The target is the membrane-bound lysozyme inhibitor of c-type lysozyme from an unclassified Synechococcus.

Target sequence: MSYRCSGGEQLEATYYELRDRSLAFVRLRLPDGRQLTLPQIASASGARFSADRELTWWIKGNSGFLQQRDSEGEWRVTLKDCDSVV

Starting binder: GRRTFTFREDDMRERIERDDDDKRYRARVFGESGEEPTRDELRDPAIFLIDPMVESGAESVTLTLDDGREIVLERV

All structures and binding effects described here are computed, not measured.

## Mutant 1: binder positions 43 and 76

The starting binder is our first template. Its helical Arg43 rests on target Pro39, and its terminal Val76 lies against target Tyr15, Tyr16 and Glu17. With Arg43→Glu and Val76→Leu, it is predicted to bind less strongly.

Leu76 keeps the same neighbors, and Glu43 adds target Phe25, so the contacts don't explain the decline.

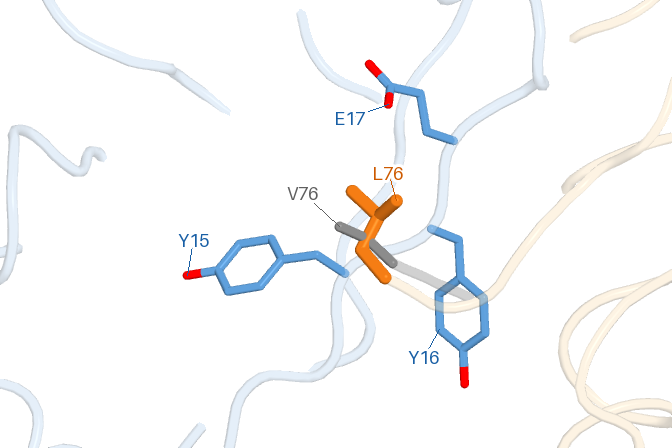
Val76→Leu beside target Tyr15, Tyr16 and Glu17, with the old side chain gray, the new one orange and the target blue. Each close-up shows one of several predicted models, with close polar atoms joined by dashes; the text counts only contacts that most of the models share.

## Mutant 2: binder positions 71 and 72

On the binder's third strand, Ile71 touches target Leu18, while Val72 pairs its backbone with target Arg19. If Ile71→Ala and Val72→Ser are applied, predicted binding goes down.

Ser72 preserves the backbone hydrogen bond, but Ala71 hardly reaches Leu18. Lost hydrophobic contact is a plausible cause.

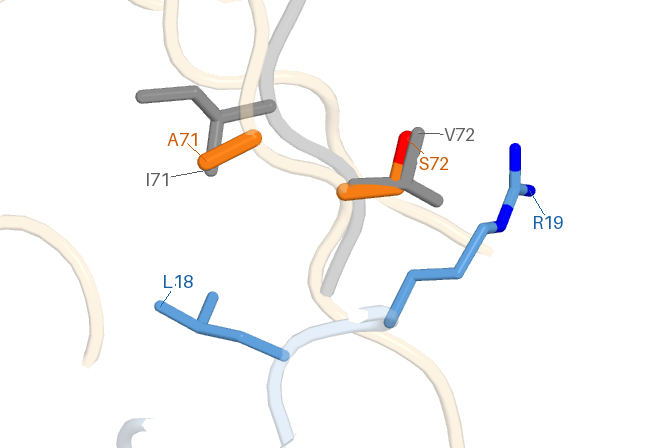
Ile71→Ala and Val72→Ser beside target Leu18 and Arg19.

## Mutant 3: binder positions 39 and 75

The binder's Arg39 lies against target Ser22 and Leu23, and its Arg75 against target Thr14 and Tyr16. With Arg39→Tyr and Arg75→Val, affinity is expected to decrease.

The complex cannot be modelled reliably. Both mutations remove a long, flexible, positive side chain, and either could be responsible.

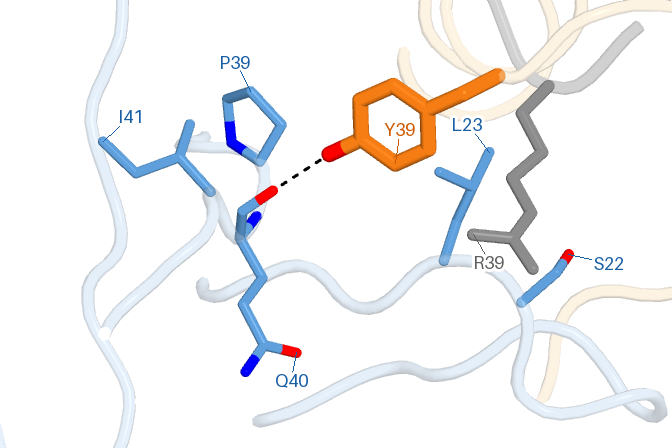
Arg39→Tyr with target Ser22, Leu23, Pro39, Gln40 and Ile41.

## Mutant 4: binder positions 51 and 72

Asp51, on the binder's second helix, forms a salt bridge with target Arg27, and Val72 sits against target Arg19. Our model suggests that Asp51→Tyr with Val72→Ile greatly hinders recognition of the target.

No dependable binding position emerges. Tyrosine cannot supply the negative charge for the salt bridge, which looks more disruptive than isoleucine's extra carbon.

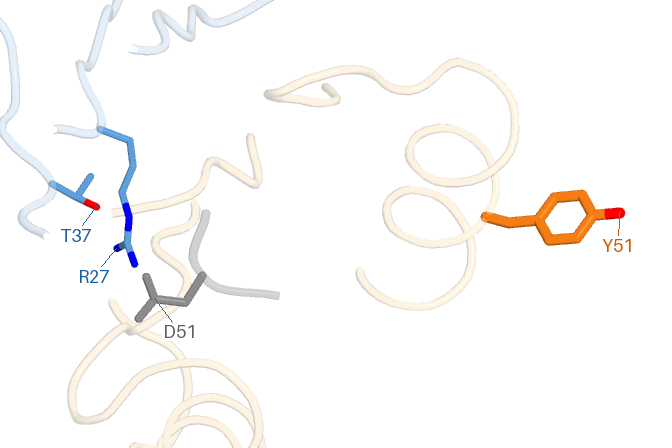
Asp51→Tyr, overlaid on the template's pose, with target Arg27 and Thr37.

## Mutant 5: binder positions 46 and 72

The binder's small Ala46 meets target Phe25, while Val72 lines up with target Arg19. Given Ala46→Thr and Val72→Asn, the binder is predicted to hold on far less strongly.

Its placement is uncertain. Threonine may crowd the phenyl ring, and asparagine generally suits a strand less well than valine.

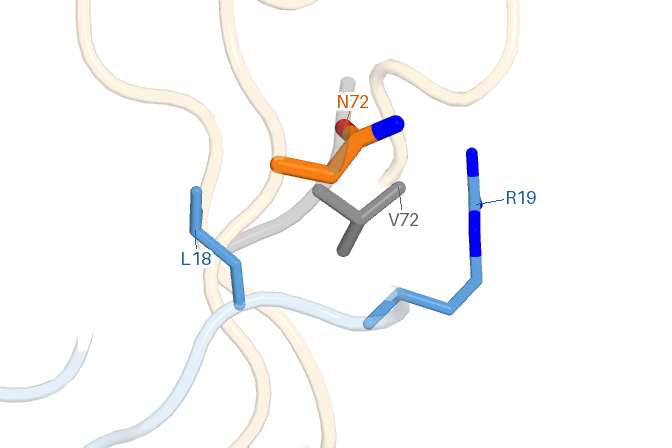
Val72→Asn near target Leu18 and Arg19.

## Mutant 6: binder positions 51 and 75

Here the mutations fall on Asp51, the partner of target Arg27, and Arg75, which covers target Thr14 and Tyr16. If Asp51→Leu and Arg75→Phe are applied, computed binding drops sharply.

The model finds no convincing arrangement. A second replacement for Asp51 accompanies a large loss, pointing toward the salt bridge, though the rigid ring at 75 may contribute.

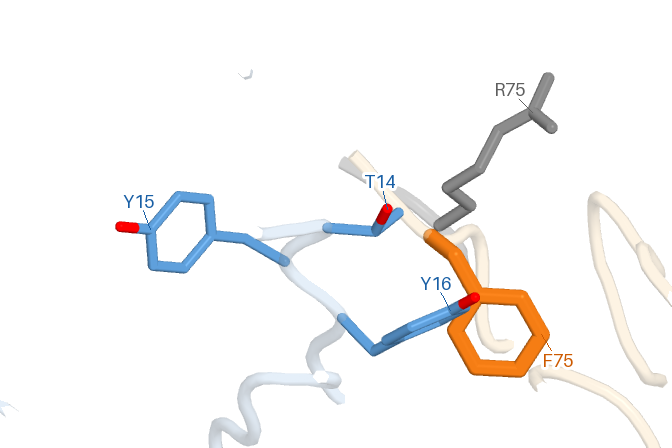
Arg75→Phe, overlaid on the template's pose, with target Thr14, Tyr15 and Tyr16.

## Mutant 7: binder positions 43 and 54

Along the binder's helix, Arg43 touches target Pro39, and Val54 only grazes target Tyr16 and Arg27. With Arg43→Gln and Val54→Ala, affinity is expected to increase.

Gln43 keeps the Pro39 contact, and Ala54 now settles against Arg27. Alanine favors helices and may allow a closer fit, although the two mutations' effects cannot be separated. This mutant becomes the template.

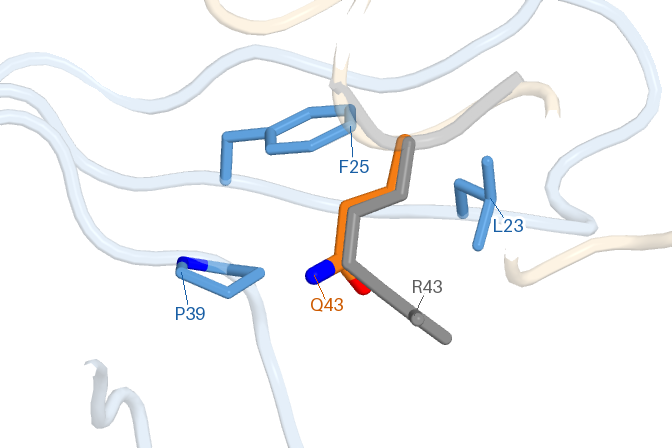
Arg43→Gln with target Leu23, Phe25 and Pro39.

## Mutant 8: binder positions 51 and 73

The binder's Asp51 pairs with target Arg27, and its Leu73 reaches target Glu17, Leu18 and Phe25. Our model suggests that Asp51→Tyr with Leu73→Ile severely weakens recognition.

The docking is unreliable. Isoleucine's different branching could matter, but the common thread with mutants 4 and 6 is the removal of Asp51.

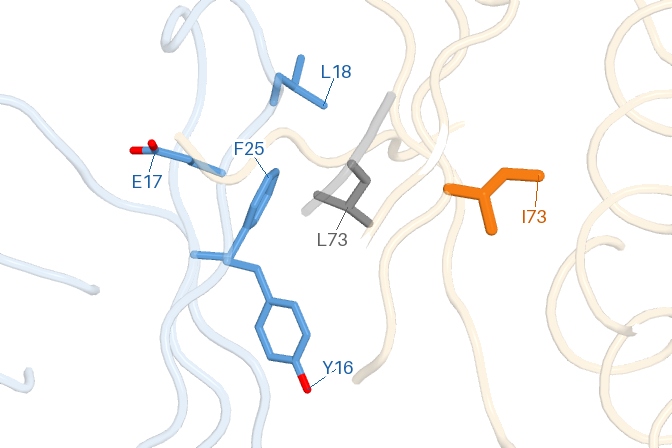
Leu73→Ile, overlaid on the template's pose, with target Tyr16, Glu17, Leu18 and Phe25.

## Mutant 9: binder positions 46 and 72

Ala46 faces target Phe25, and Val72 faces target Arg19. Carrying Ala46→Val and Val72→Arg, the binder is predicted to bind much less strongly.

No trustworthy complex results. As in mutant 5, a branched side chain at 46 may be too bulky against Phe25. The new arginine could also repel target Arg19.

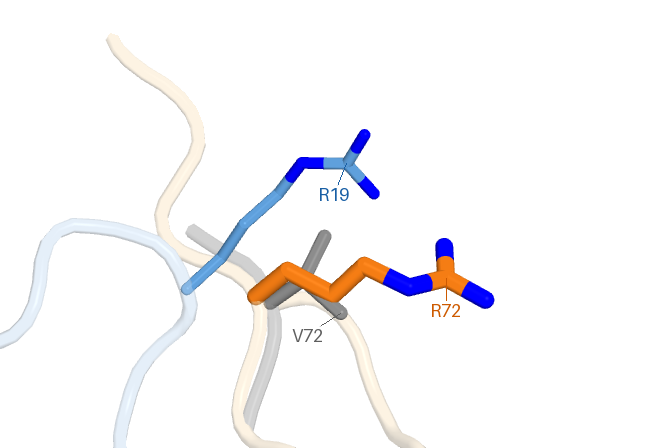
Val72→Arg beside target Arg19.

## Mutant 10: binder positions 74 and 75

The binder's Glu74 makes a backbone hydrogen bond with target Glu17 and a salt bridge with target Arg19. Next door, Arg75 lies on target Thr14 and Tyr16. If Glu74→Met and Arg75→Glu are applied, predicted binding falls steeply.

The backbone bond and packing survive, but the salt bridge is gone. Glu75 also puts a negative charge near the strand bearing target Glu17, so the cause may be electrostatic at either position.

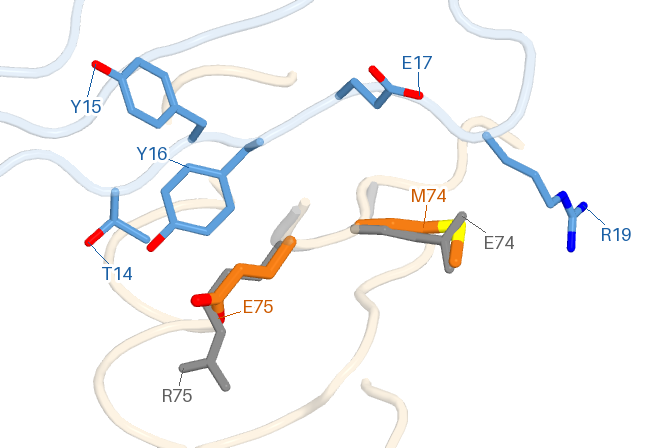
Glu74→Met and Arg75→Glu with target Thr14, Tyr15, Tyr16, Glu17 and Arg19.

## Mutant 11: binder positions 45 and 75

Pro45, in the binder's helix, has no lasting contact with the target, whereas Arg75 touches target Thr14 and Tyr16. With Pro45→Ile and Arg75→Lys, affinity is expected to rise.

Lys75 keeps both contacts and the positive charge, Ile45 makes no steady contact, and binder Leu73 loses touch with target Glu17. None of this explains the gain, though replacing proline may steady the helix. This mutant is the new template.

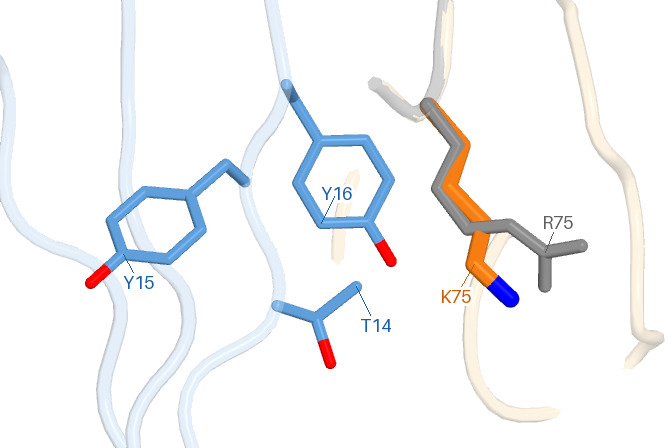
Arg75→Lys with target Thr14, Tyr15 and Tyr16.

## Mutant 12: binder positions 43 and 50

In this template, Gln43 touches target Phe25 and Pro39, and Ile50 nestles among target Tyr16, Phe25, Arg27 and Thr37. Our model suggests that Gln43→Tyr with Ile50→Phe strongly impairs recognition.

Tyr43 and binder Arg39 gain hydrogen bonds to the backbone of target Thr37 and Gln40, respectively. However, Phe50 and binder Ala54 lose Arg27, and binder Ile47 loses Phe25 and Pro39. The larger rings probably disturb the helix's close fit.

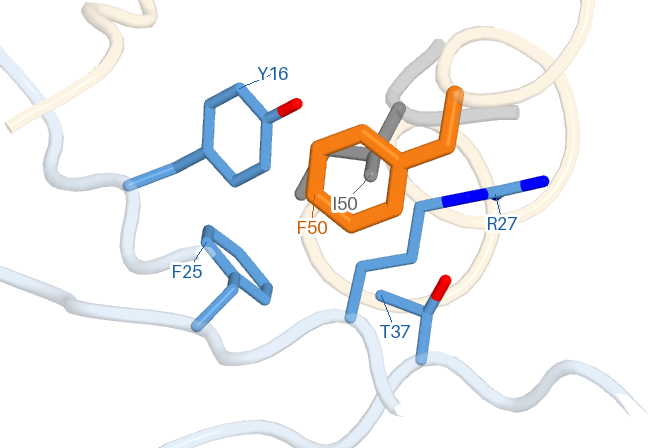
Ile50→Phe among target Tyr16, Phe25, Arg27 and Thr37.

## Mutant 13: binder positions 50 and 74

Ile50 is central to the helix's contact with the target, and Glu74 holds the salt bridge to target Arg19. With Ile50→Pro and Glu74→Arg, the binder is predicted to bind far more weakly.

The model cannot place it with confidence. Proline in mid-helix is likely to distort the backbone, while the charge reversal at 74 removes the pairing with Arg19.

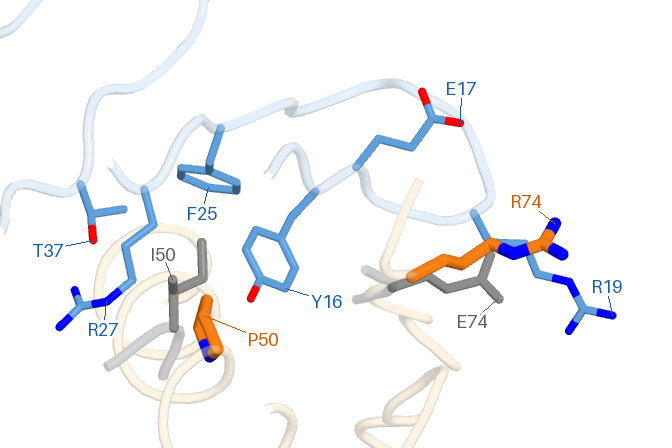
Ile50→Pro and Glu74→Arg with target Tyr16, Glu17, Arg19, Phe25, Arg27 and Thr37.

## Mutant 14: binder positions 43 and 73

The binder's Gln43 rests on target Phe25 and Pro39, and its Leu73 on target Leu18 and Phe25. If Gln43→Arg and Leu73→Asp are applied, computed binding goes down a long way.

The binding position is unresolved. Arg43 was compatible with a well-defined complex in the starting design, so suspicion falls on Asp73, which would push a charge against two hydrophobic side chains.

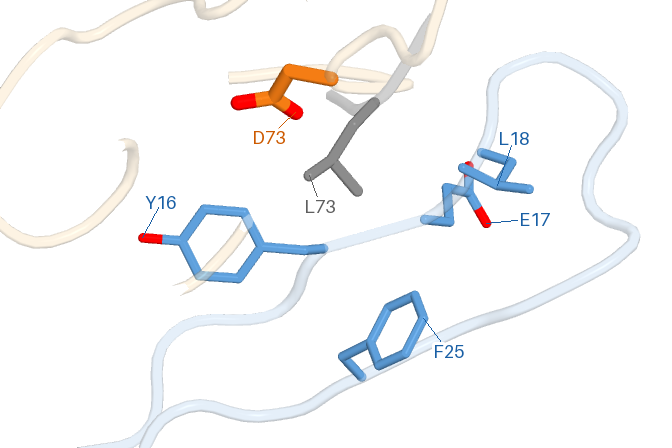
Leu73→Asp, overlaid on the template's pose, with target Tyr16, Glu17, Leu18 and Phe25.

## Mutant 15: binder positions 39 and 72

The binder's Arg39 now hydrogen-bonds to the backbone of target Ser22 and touches target Leu23. Val72 remains paired with target Arg19. With Arg39→Lys and Val72→Ala, affinity is expected to stay about the same.

Lys39 gives up the hydrogen bond but keeps Leu23, and Ala72 retains both the backbone bond and the contact with Arg19. Neither valine nor that Ser22 bond appears essential. The template is unchanged.

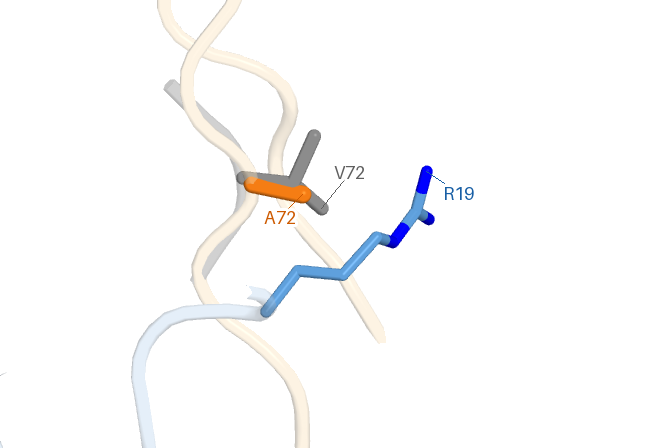
Val72→Ala beside target Arg19.

## Mutant 16: binder positions 73 and 74

Leu73 covers target Leu18 and Phe25, while Glu74 pairs its charge with target Arg19. Our model suggests that Leu73→Val with Glu74→Arg leaves recognition essentially unaffected.

Val73 only brushes the target, and binder Ile71 loses Leu18. Arg74, however, keeps the backbone bond and forms a new salt bridge with target Glu17, which may compensate. Since arginine can be accommodated here, Pro50 looks the likelier problem in mutant 13. We keep the existing template.

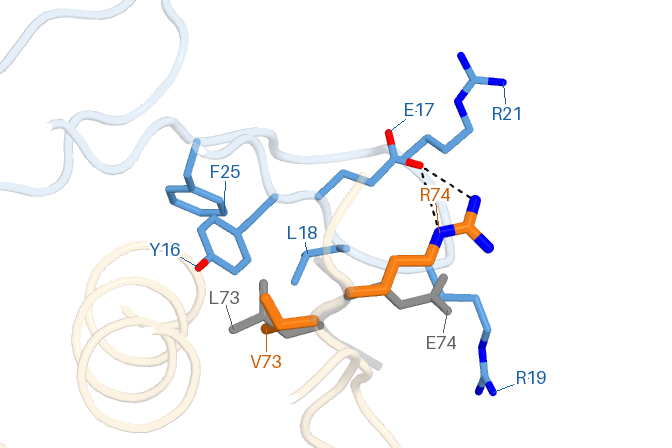
Leu73→Val and Glu74→Arg with target Tyr16, Glu17, Leu18, Arg19, Arg21 and Phe25.

## Mutant 17: binder positions 50 and 54

The binder's Ile50 contacts target Tyr16, Phe25, Arg27 and Thr37, and Ala54 also touches Arg27. Given Ile50→Asn and Ala54→Val, the binder is predicted to bind much less tightly.

It adopts a different pose, with neither new residue in steady contact. Val54 was present in the starting design, so the likelier cause is polar asparagine replacing a central hydrophobic anchor.

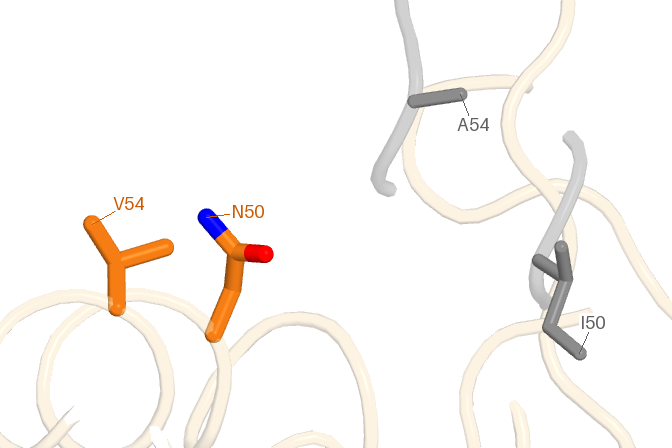
Ile50→Asn and Ala54→Val, with the template overlaid on the mutant's pose and no target residue close enough to draw.

## Mutant 18: binder positions 66 and 71

Asp66 sits in a binder loop without persistent target contact, and Ile71 touches target Leu18. If Asp66→Pro and Ile71→Val are applied, predicted binding goes up.

Val71 still reaches Leu18, unlike the alanine of mutant 2, and Pro66 makes no steady contact. Proline may stiffen the loop, but the contacts themselves offer no explanation. Both mutations are kept.

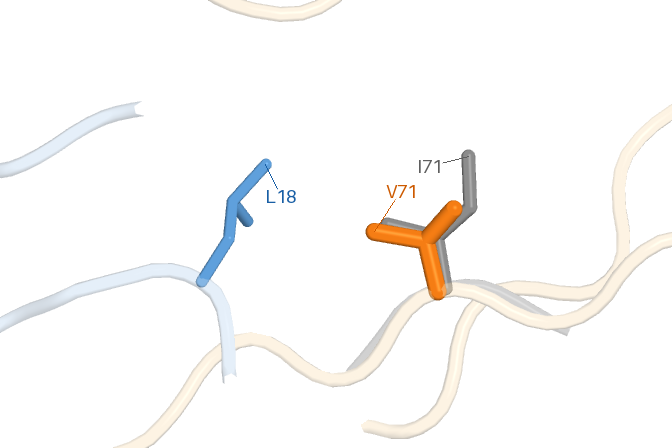
Ile71→Val beside target Leu18.

## What this target wants

Mutant 18 is the best design overall, with a confidently modelled interface and much stronger predicted binding than the start. It carries Arg43→Gln, Pro45→Ile, Val54→Ala, Asp66→Pro, Ile71→Val and Arg75→Lys.

Final binder: GRRTFTFREDDMRERIERDDDDKRYRARVFGESGEEPTRDELQDIAIFLIDPMAESGAESVTLTLPDGREVVLEKV

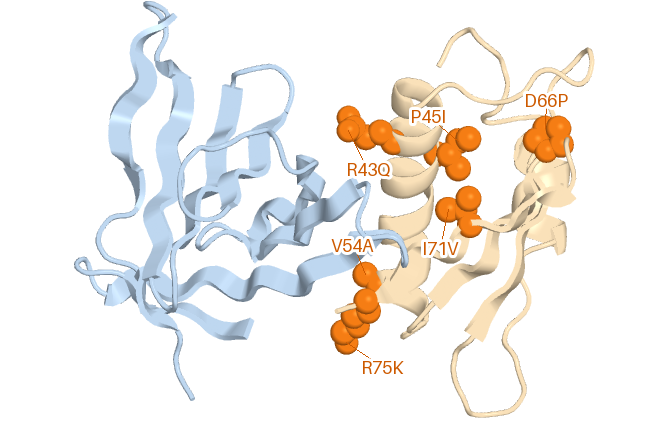
The final complex, with the target pale blue, the binder pale orange and the mutated side chains as orange spheres.

The predictions favor a helix and a strand working together, though every mutant changes two residues, so individual preferences are inferred.

On the binder's helix, they favor Ile47 and Ile50 over target Phe25 and Thr37, flanked by small alanines at 46 and 54 and a neutral glutamine at 43. Asp51 supplies a negative charge for target Arg27. Binder Leu42 and Met53 extend the hydrophobic surface to target Leu18, Leu23 and Tyr16, while arginine or lysine at 39 covers Leu23.

Along the strand, binder residues 72, 74 and 76 make backbone hydrogen bonds with target Arg19, Glu17 and Tyr15. The favored side chains are aliphatic at 71 and 73, valine or alanine at 72, and long and positive at 75. Position 74 seems to want a charge that can pair with either target Arg19 or Glu17.

The predictions argue against removing Asp51, enlarging Ala46, putting a ring, proline or polar group at 50, or burying a charge at 73. They favor modest changes that preserve this close fit, possibly helped by a steadier binder backbone away from the contact surface.